Client: A leucine on one helix of my target, an Rrf2 family transcriptional regulator from Campylobacter, sits among the side chains of my starting nanobody. How does the rest of the interface fit around it?

Target: MQVGIKFSLAVHIMLCVAYFREEKVTGDFVAASSGINPAIARKLISQLKNAALVLTTAGVGGITLARDARLITLLDIYEAVSEEDAMFRLHKGSPSACPVGGKIEAVLAPRFARIQNDFKKSLSSVSLADLLSDLG

Starting nanobody: EVQLVESGGGLVQPGGSLTLSCAASGFTIEFKPMAWYRQAPGKKRELVAGIAGDSSAYYMDSVKGRFTISRDNAKNSVYLQMNSLRAEDTAVYYCATSARVRGSLKYVWGQGTLVTVSS

A model of the two together, with the target as the first chain:
Amino acid sequence: MQVGIKFSLAVHIMLCVAYFREEKVTGDFVAASSGINPAIARKLISQLKNAALVLTTAGVGGITLARDARLITLLDIYEAVSEEDAMFRLHKGSPSACPVGGKIEAVLAPRFARIQNDFKKSLSSVSLADLLSDLG
Amino acid sequence: EVQLVESGGGLVQPGGSLTLSCAASGFTIEFKPMAWYRQAPGKKRELVAGIAGDSSAYYMDSVKGRFTISRDNAKNSVYLQMNSLRAEDTAVYYCATSARVRGSLKYVWGQGTLVTVSS
Repeated sequence: MQVGIKFSLAVHIMLCVAYFREEKVTGDFVAASSGINPAIARKLISQLKNAALVLTTAGVGGITLARDARLITLLDIYEAVSEEDAMFRLHKGSPSACPVGGKIEAVLAPRFARIQNDFKKSLSSVSLADLLSDLG
Repeated sequence: EVQLVESGGGLVQPGGSLTLSCAASGFTIEFKPMAWYRQAPGKKRELVAGIAGDSSAYYMDSVKGRFTISRDNAKNSVYLQMNSLRAEDTAVYYCATSARVRGSLKYVWGQGTLVTVSS
């Protein structure tokens, strides 16, 4: 399970777009800033656009925020580039007659749900505006 | 079905008050920033107030001290208390947030509720 480089890169792209709002921010610019292949940057920008976090103009246009940076959270960005709805999933097919297998879902499900809820709560507490302030 | 429904608009005299409500269905507002926008005739839609998932709020300058945004996650609803209303507050008010629609995150808008402030 990867909460890793893809999320970090997406946040980096969003910060570029927000920080350099007075300039034309292009896909090539954010790729250079992130040190990644332009094709990877283009895919991430597409995911952010599809999640209504950025706007793009046709042709050689720039990238802008879709809404105020205070209304964009790390959770929004995480969900935009995440391929899965849940961080944890329970395995299936455990034998009901087994003292462990027969109880495993009832034991794990509420614990996993709480951990995932806490994870989402933590991400939602940090806005893009907070990160902009941290950059100084 | 993912939906936001605003209510509570109406005709009010200058200096009066209204409470707008926004009910969400098909998704939970928990953790999501929620926003109220307004659009006066002939003008662009503008952000009025926002509330973060932790309930911290922010406002456009012209409504600070007069409007209060709040949320009730248990009722899946957001509210805008509007006090000391002025003619310039006349607009259609919209609630908005991000939500997942058929697997894709989209910015979702309600249909709007009309607020008219006149003598």

Consultant: That is target Leu71, met by binder Pro33, Ala35, Leu47 and Tyr58, numbering sequentially along each chain rather than by an antibody scheme. CDR1 also reaches target Lys120 and Lys121, while CDR3 lies over the acidic Asp76 and Glu79. All structures and outcomes here are computed predictions, not measurements.

Client: Would the Arg100Asp variant be a stronger or a weaker candidate for binding?

Consultant: Weaker, by prediction. In CDR3, Arg100 hydrogen-bonds to the backbone of target Glu79, whereas the aspartate variant has no reliable pose. A negative charge is probably unwelcome beside target Glu79 and Asp85. Arginine stays.

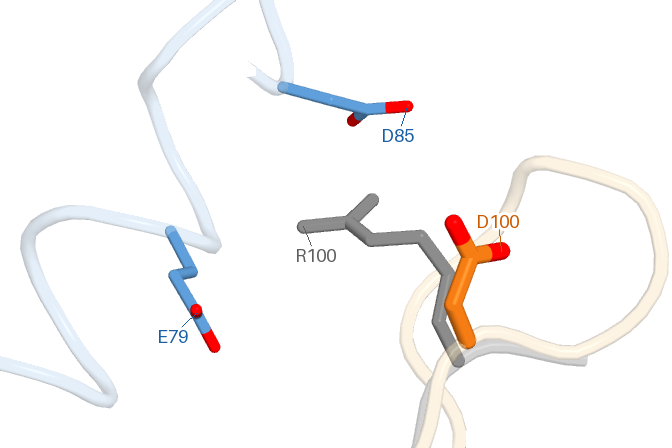
Arg100Asp near target Glu79 and Asp85, with the old side chain gray, the new one orange and target residues blue. Each close-up shows one of several predicted models, with close polar atoms joined by dashes; some don't hold up in repeat predictions, and the text doesn't count them.

Client: Is Ser98Tyr predicted to bind more tightly than the running best?

Consultant: No, far less tightly in the model. Ser98 in CDR3 hydrogen-bonds to target Asp76, and with tyrosine the binder cannot be placed confidently. The bulky ring may be hard to accommodate in this particular sequence, so the starting design stands.

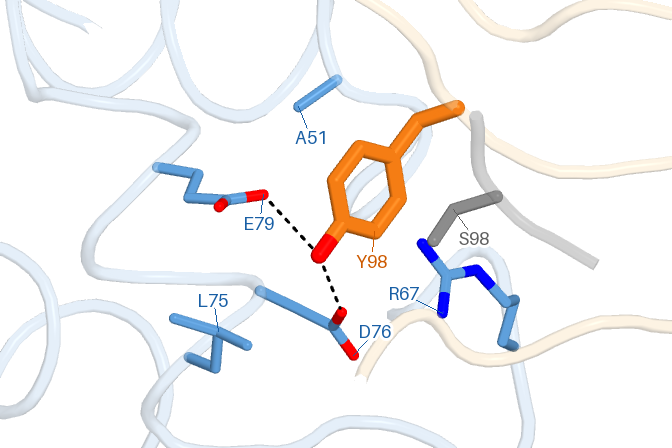
Ser98Tyr with target Ala51, Arg67, Leu75, Asp76 and Glu79.

Client: What does Tyr58Gln do to predicted affinity?

Consultant: It reduces it sharply. The CDR2 tyrosine rests against target Arg70 and Leu71, and glutamine leaves the pose uncertain. A flexible, polar amide seems a poor substitute for a broad ring, and the change is dropped.

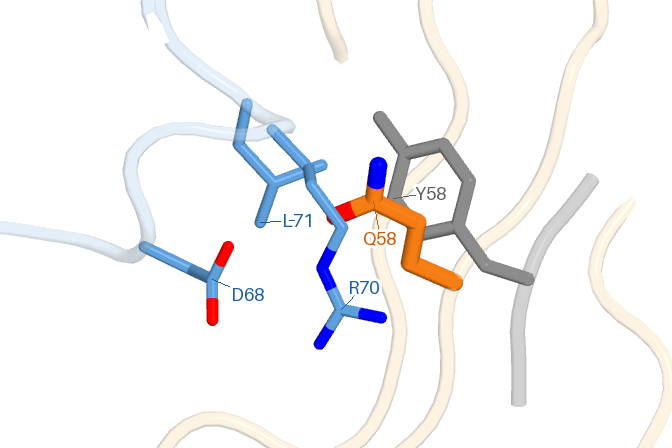
Tyr58Gln beside target Asp68, Arg70 and Leu71.

Client: Would Tyr58Phe make a stronger or a weaker candidate?

Consultant: Far stronger, the prediction says, and it becomes the running best. Phenylalanine meets target Arg70 and Leu71 just as tyrosine does, so the contacts alone do not explain the gain. Only the hydroxyl is gone, and it may be costly to bury without a good hydrogen-bond partner.

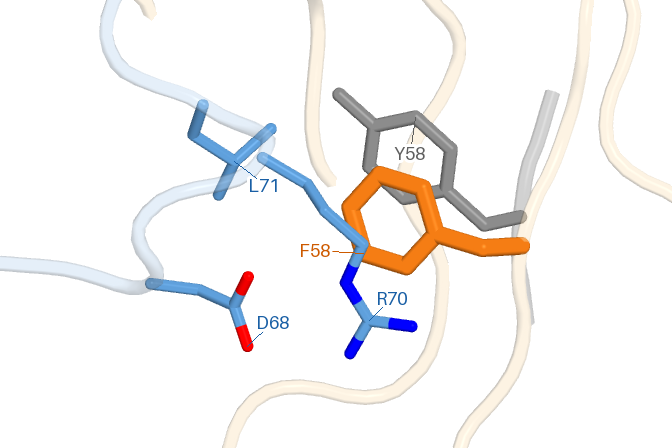
Tyr58Phe beside target Asp68, Arg70 and Leu71.

Client: Does adding Gly53Val tighten the modelled binding?

Consultant: Yes, it does. This CDR2 glycine has no lasting contact, but valine reaches target Ser124, and binder Leu105 picks up contact with target Asp76. The small branched side chain plausibly fills spare room. Val53 is carried forward with Phe58.

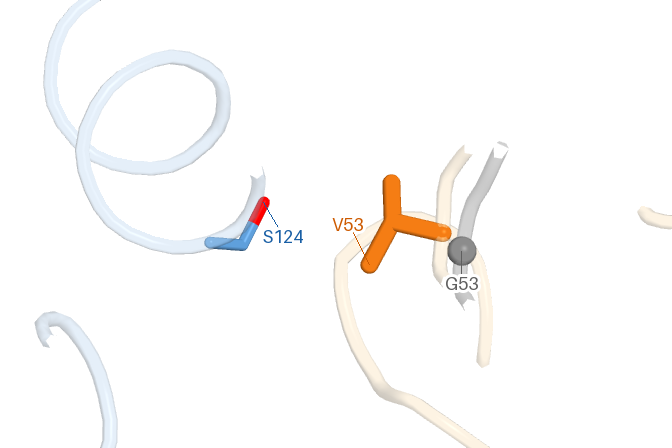
Gly53Val next to target Ser124.

Client: How does Tyr107Thr affect affinity?

Consultant: It is predicted to lower it. Tyr107 in CDR3 lies against target Arg67, while threonine only grazes that residue and Ala52. Binder Ser98 gains a hydrogen bond to Arg67, but apparently this cannot replace a large side chain lying along the arginine. Tyrosine stays.

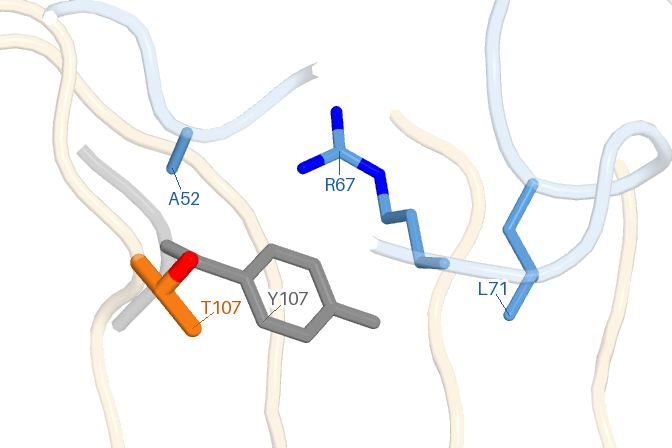
Tyr107Thr with target Ala52, Arg67 and Leu71.

Client: Would Phe31Leu/Ser104Arg be a stronger or a weaker candidate?

Consultant: Neither; it is computed to be about equivalent and is not kept. In CDR1, leucine preserves the contacts of Phe31 with target Lys120 and Lys121, trading Asn117 for Leu75. Position 104 in CDR3 makes no consistent contact as serine or arginine. Elsewhere, binder Leu105 shifts from target Asp76 to Glu79.

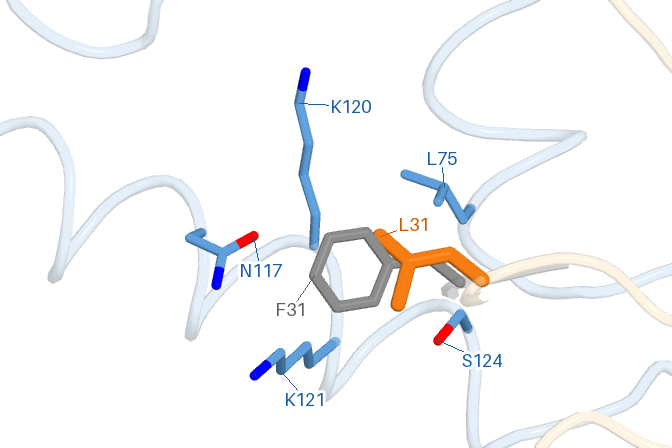
The Phe31Leu change of this pair, with target Leu75, Asn117, Lys120 and Lys121.

Client: Is Phe31Leu alone expected to bind more tightly than the running best?

Consultant: No, about as tightly, which suggests that Ser104Arg matters little. Leucine makes the same trade of contacts, and binder Arg100 loses its hydrogen bond to the target Glu79 backbone at no evident cost. Either hydrophobic side chain seems able to cover the lysines' hydrocarbon stems. Phe31 remains.

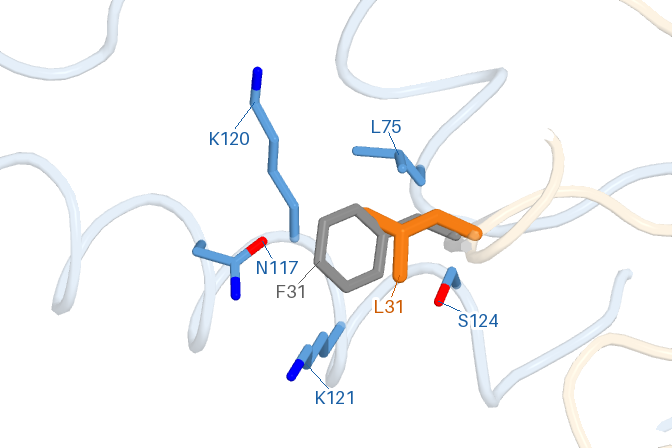
Phe31Leu with target Leu75, Asn117, Lys120, Lys121 and Ser124.

Client: What does Phe31Gly do to affinity?

Consultant: Predicted affinity falls. Glycine gives up the packing against target Asn117, Lys120 and Lys121 and merely brushes Ser124, which binder Val53 no longer contacts. Binder Arg100 swaps its backbone hydrogen bond for a salt bridge with target Glu79. Taken with the leucine result, this suggests that position 31 needs hydrophobic bulk, aromatic or not. The change is dropped.

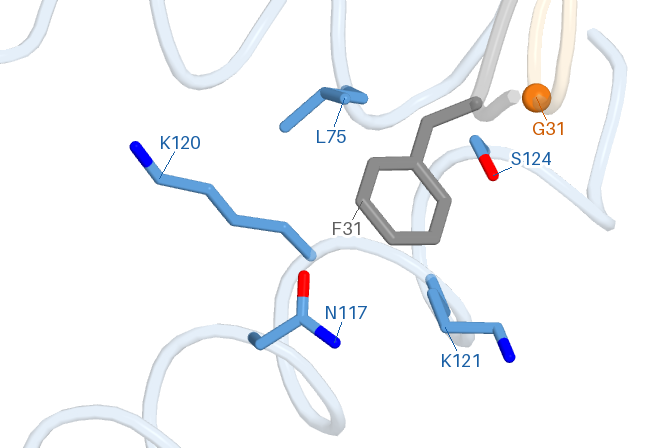
Phe31Gly with target Asn117, Lys120, Lys121 and Ser124.

Client: Is Ala35Tyr/Gly103His a stronger or a weaker candidate?

Consultant: Far weaker in the prediction, with no dependable pose, so neither change is kept. Ala35 in CDR1 sits against target Leu71, while Gly103 in CDR3 has no stable contact. Tyrosine could crowd the leucine, or histidine could disturb the loop's shape, and this pair cannot separate the two effects.

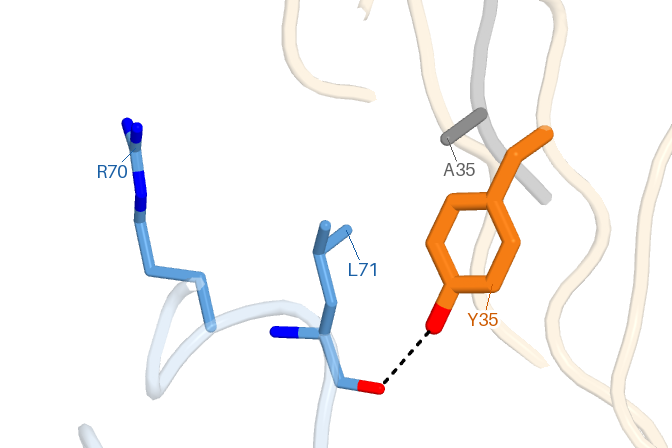
The Ala35Tyr change of this pair, beside target Arg70 and Leu71.

Client: Does the model have Phe58Trp binding more tightly than the running best?

Consultant: No, roughly as tightly. Tryptophan lies on target Arg70 and Leu71 as phenylalanine does. There appears to be room for a larger aromatic ring but no reward for it, so Phe58 stays.

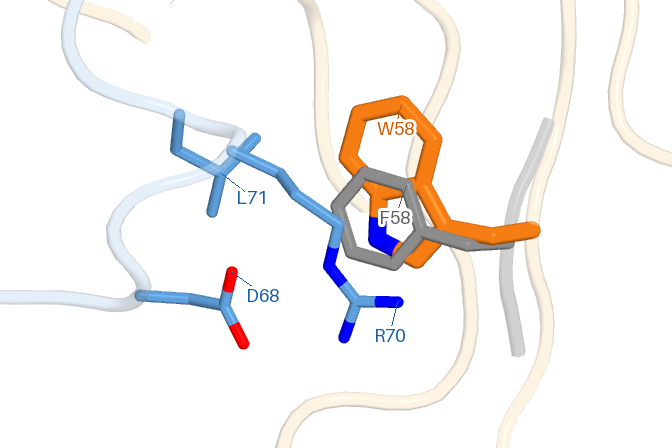
Phe58Trp beside target Asp68, Arg70 and Leu71.

Client: What happens to affinity with Gly50Phe?

Consultant: It is predicted to drop steeply. Gly50 in CDR2 hardly touches target Leu71, and the new ring contacts both Arg70 and Leu71. However, binder Phe58 loses target Leu71, and framework Leu47 loses target Asp68. New contacts from binder Lys32 and Arg100 to target Glu79 do not compensate. The ring probably displaces well-placed neighbours, and glycine is retained.

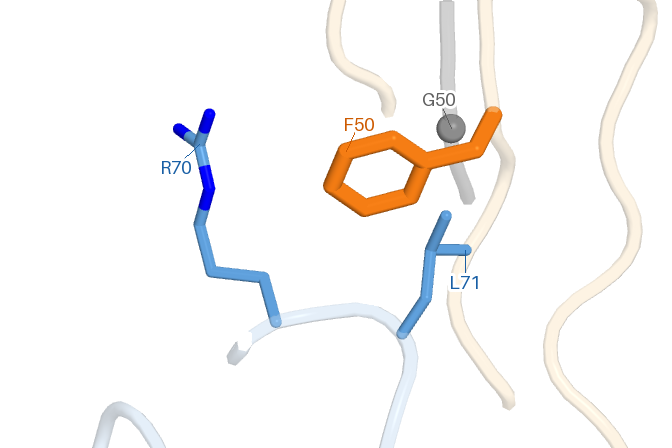
Gly50Phe beside target Arg70 and Leu71.

Client: Would Lys32Arg/Ser98Tyr be a stronger or a weaker candidate?

Consultant: Stronger, by prediction, and both changes join the running best. Lys32 in CDR1 scarcely reaches target Glu79, whereas arginine forms salt bridges with Asp76 and Glu79. Tyr98 replaces serine's hydrogen bond to target Asp76 with one to the Ala51 backbone, and nestles against Ala51, Leu53 and Asp76. Binder Phe31 adds target Leu75, binder Leu105 moves from Asp76 to Glu79 and Ala80, and binder Arg100 releases the Glu79 backbone.

Since Ser98Tyr alone fares so badly, arginine may support the ring by taking over as the polar partner of Asp76. That is an inference: Lys32Arg never appears alone, and this variant also carries Phe58 and Val53.

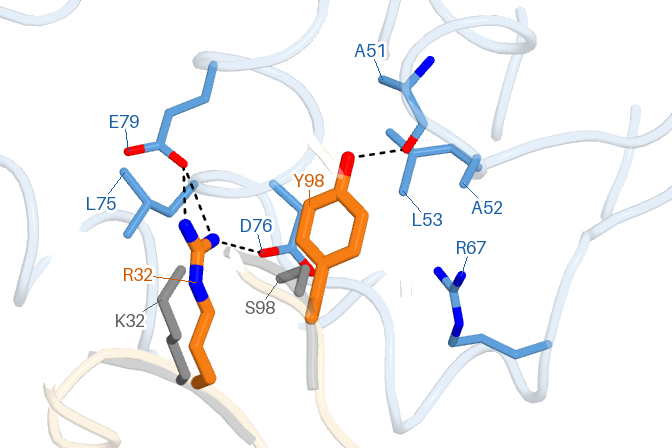
Lys32Arg/Ser98Tyr with target Ala51, Leu53, Asp76 and Glu79.

Client: Is Glu30Asn predicted to bind more tightly than that?

Consultant: No, about equally. Glu30 in CDR1 forms a salt bridge with target Lys121, and asparagine makes no persistent contact. The bridge seems to contribute little, as is common for charge pairs exposed to water. Glu30 stays.

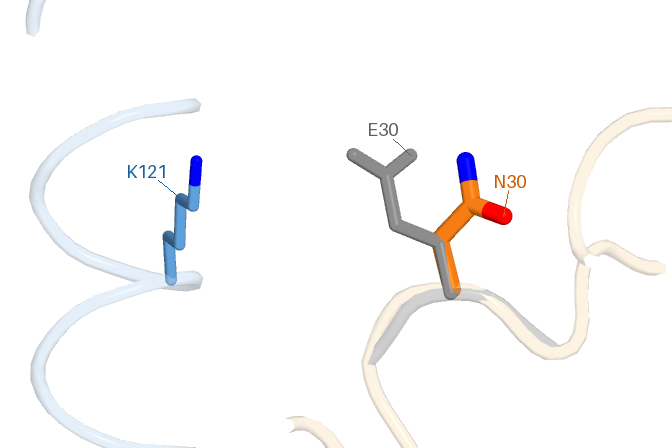
Glu30Asn near target Lys121.

Client: What does Arg100Met/Tyr107Met do to affinity?

Consultant: It reduces the computed affinity, so the running best stands. Arg100 now pairs with target Asp85, and methionine exchanges that salt bridge for packing against Glu79. Met107 still touches target Arg67, as tyrosine does. Binder Tyr98 loses its hold on target Ala51, although binder Tyr37 and the Ala96 backbone gain hydrogen bonds to Arg67, and Phe31 reaches target Ser124. The lost charge, the lost ring or a shift in CDR3 could each be responsible.

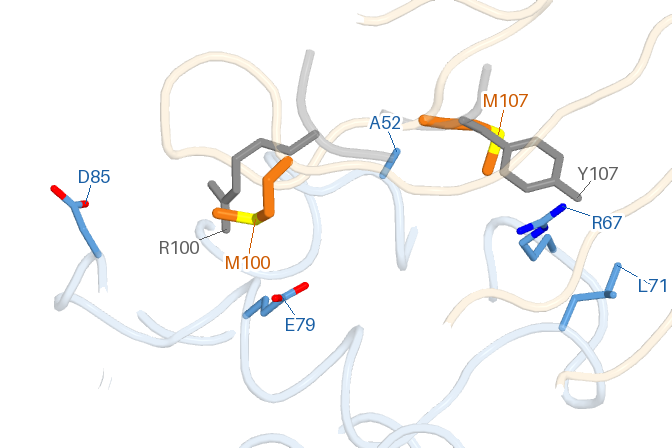
Arg100Met/Tyr107Met with target Ala52, Arg67, Glu79 and Asp85.

Client: Would Phe58Glu be a stronger or a weaker candidate?

Consultant: Far weaker, the prediction says, and it is not kept. Phenylalanine covers target Arg70 and Leu71, while glutamate yields no trustworthy pose. An acid might look like a partner for Arg70, but it removes the ring and probably puts charge near the target's nonpolar Leu71 and acidic Asp68.

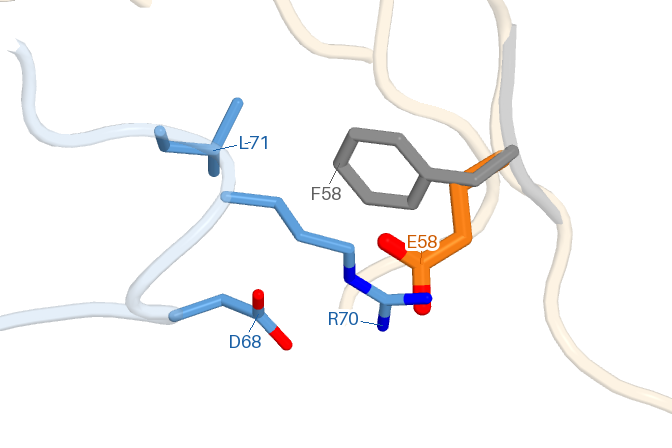
Phe58Glu laid onto the earlier design's pose, with target Asp68, Arg70 and Leu71.

Client: Which design ranks best overall?

Consultant: The one carrying Lys32Arg/Gly53Val/Tyr58Phe/Ser98Tyr. It ranks far above the start, and its interface is predicted with confidence.

Its sequence is: EVQLVESGGGLVQPGGSLTLSCAASGFTIEFRPMAWYRQAPGKKRELVAGIAVDSSAFYMDSVKGRFTISRDNAKNSVYLQMNSLRAEDTAVYYCATYARVRGSLKYVWGQGTLVTVSS

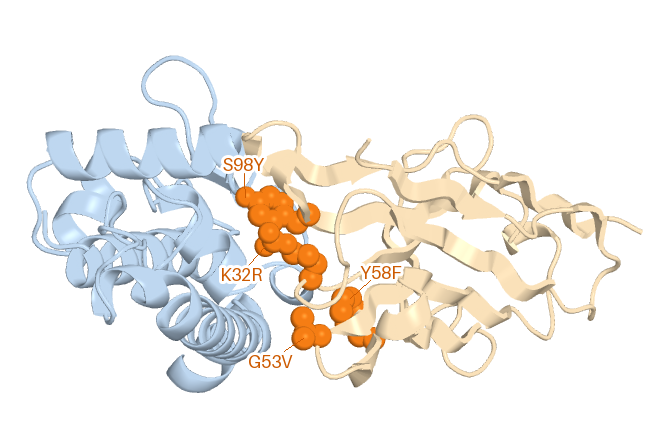
The whole final complex, with the target pale blue, the binder pale orange and side chains that differ from the start as orange spheres.

Client: So what does this target want from a binder?

Consultant: The predictions favor a close nonpolar fit around target Leu71, built from binder Pro33, Ala35, Leu47 and phenylalanine or tryptophan at 58. Along the target helix bearing Lys120 and Ser124, they favor phenylalanine or leucine at binder position 31, and valine over glycine at 53. The target's acidic Asp76, Glu79 and Asp85 suit arginines at 32 and 100, with Tyr98 favored in the company of Arg32. Binder Leu105 covers target Ala51 and Ala80, and Tyr107 lies along Arg67. Binder positions 30 and 104 appear more forgiving.

The same predictions argue against glutamine, glutamate or the tyrosine hydroxyl at 58, an acid at 100, and cutting back to glycine at 31 or threonine at 107. They also disfavor a large ring at 50, and possibly at 35, where small residues seem to leave the space that target Leu71 needs.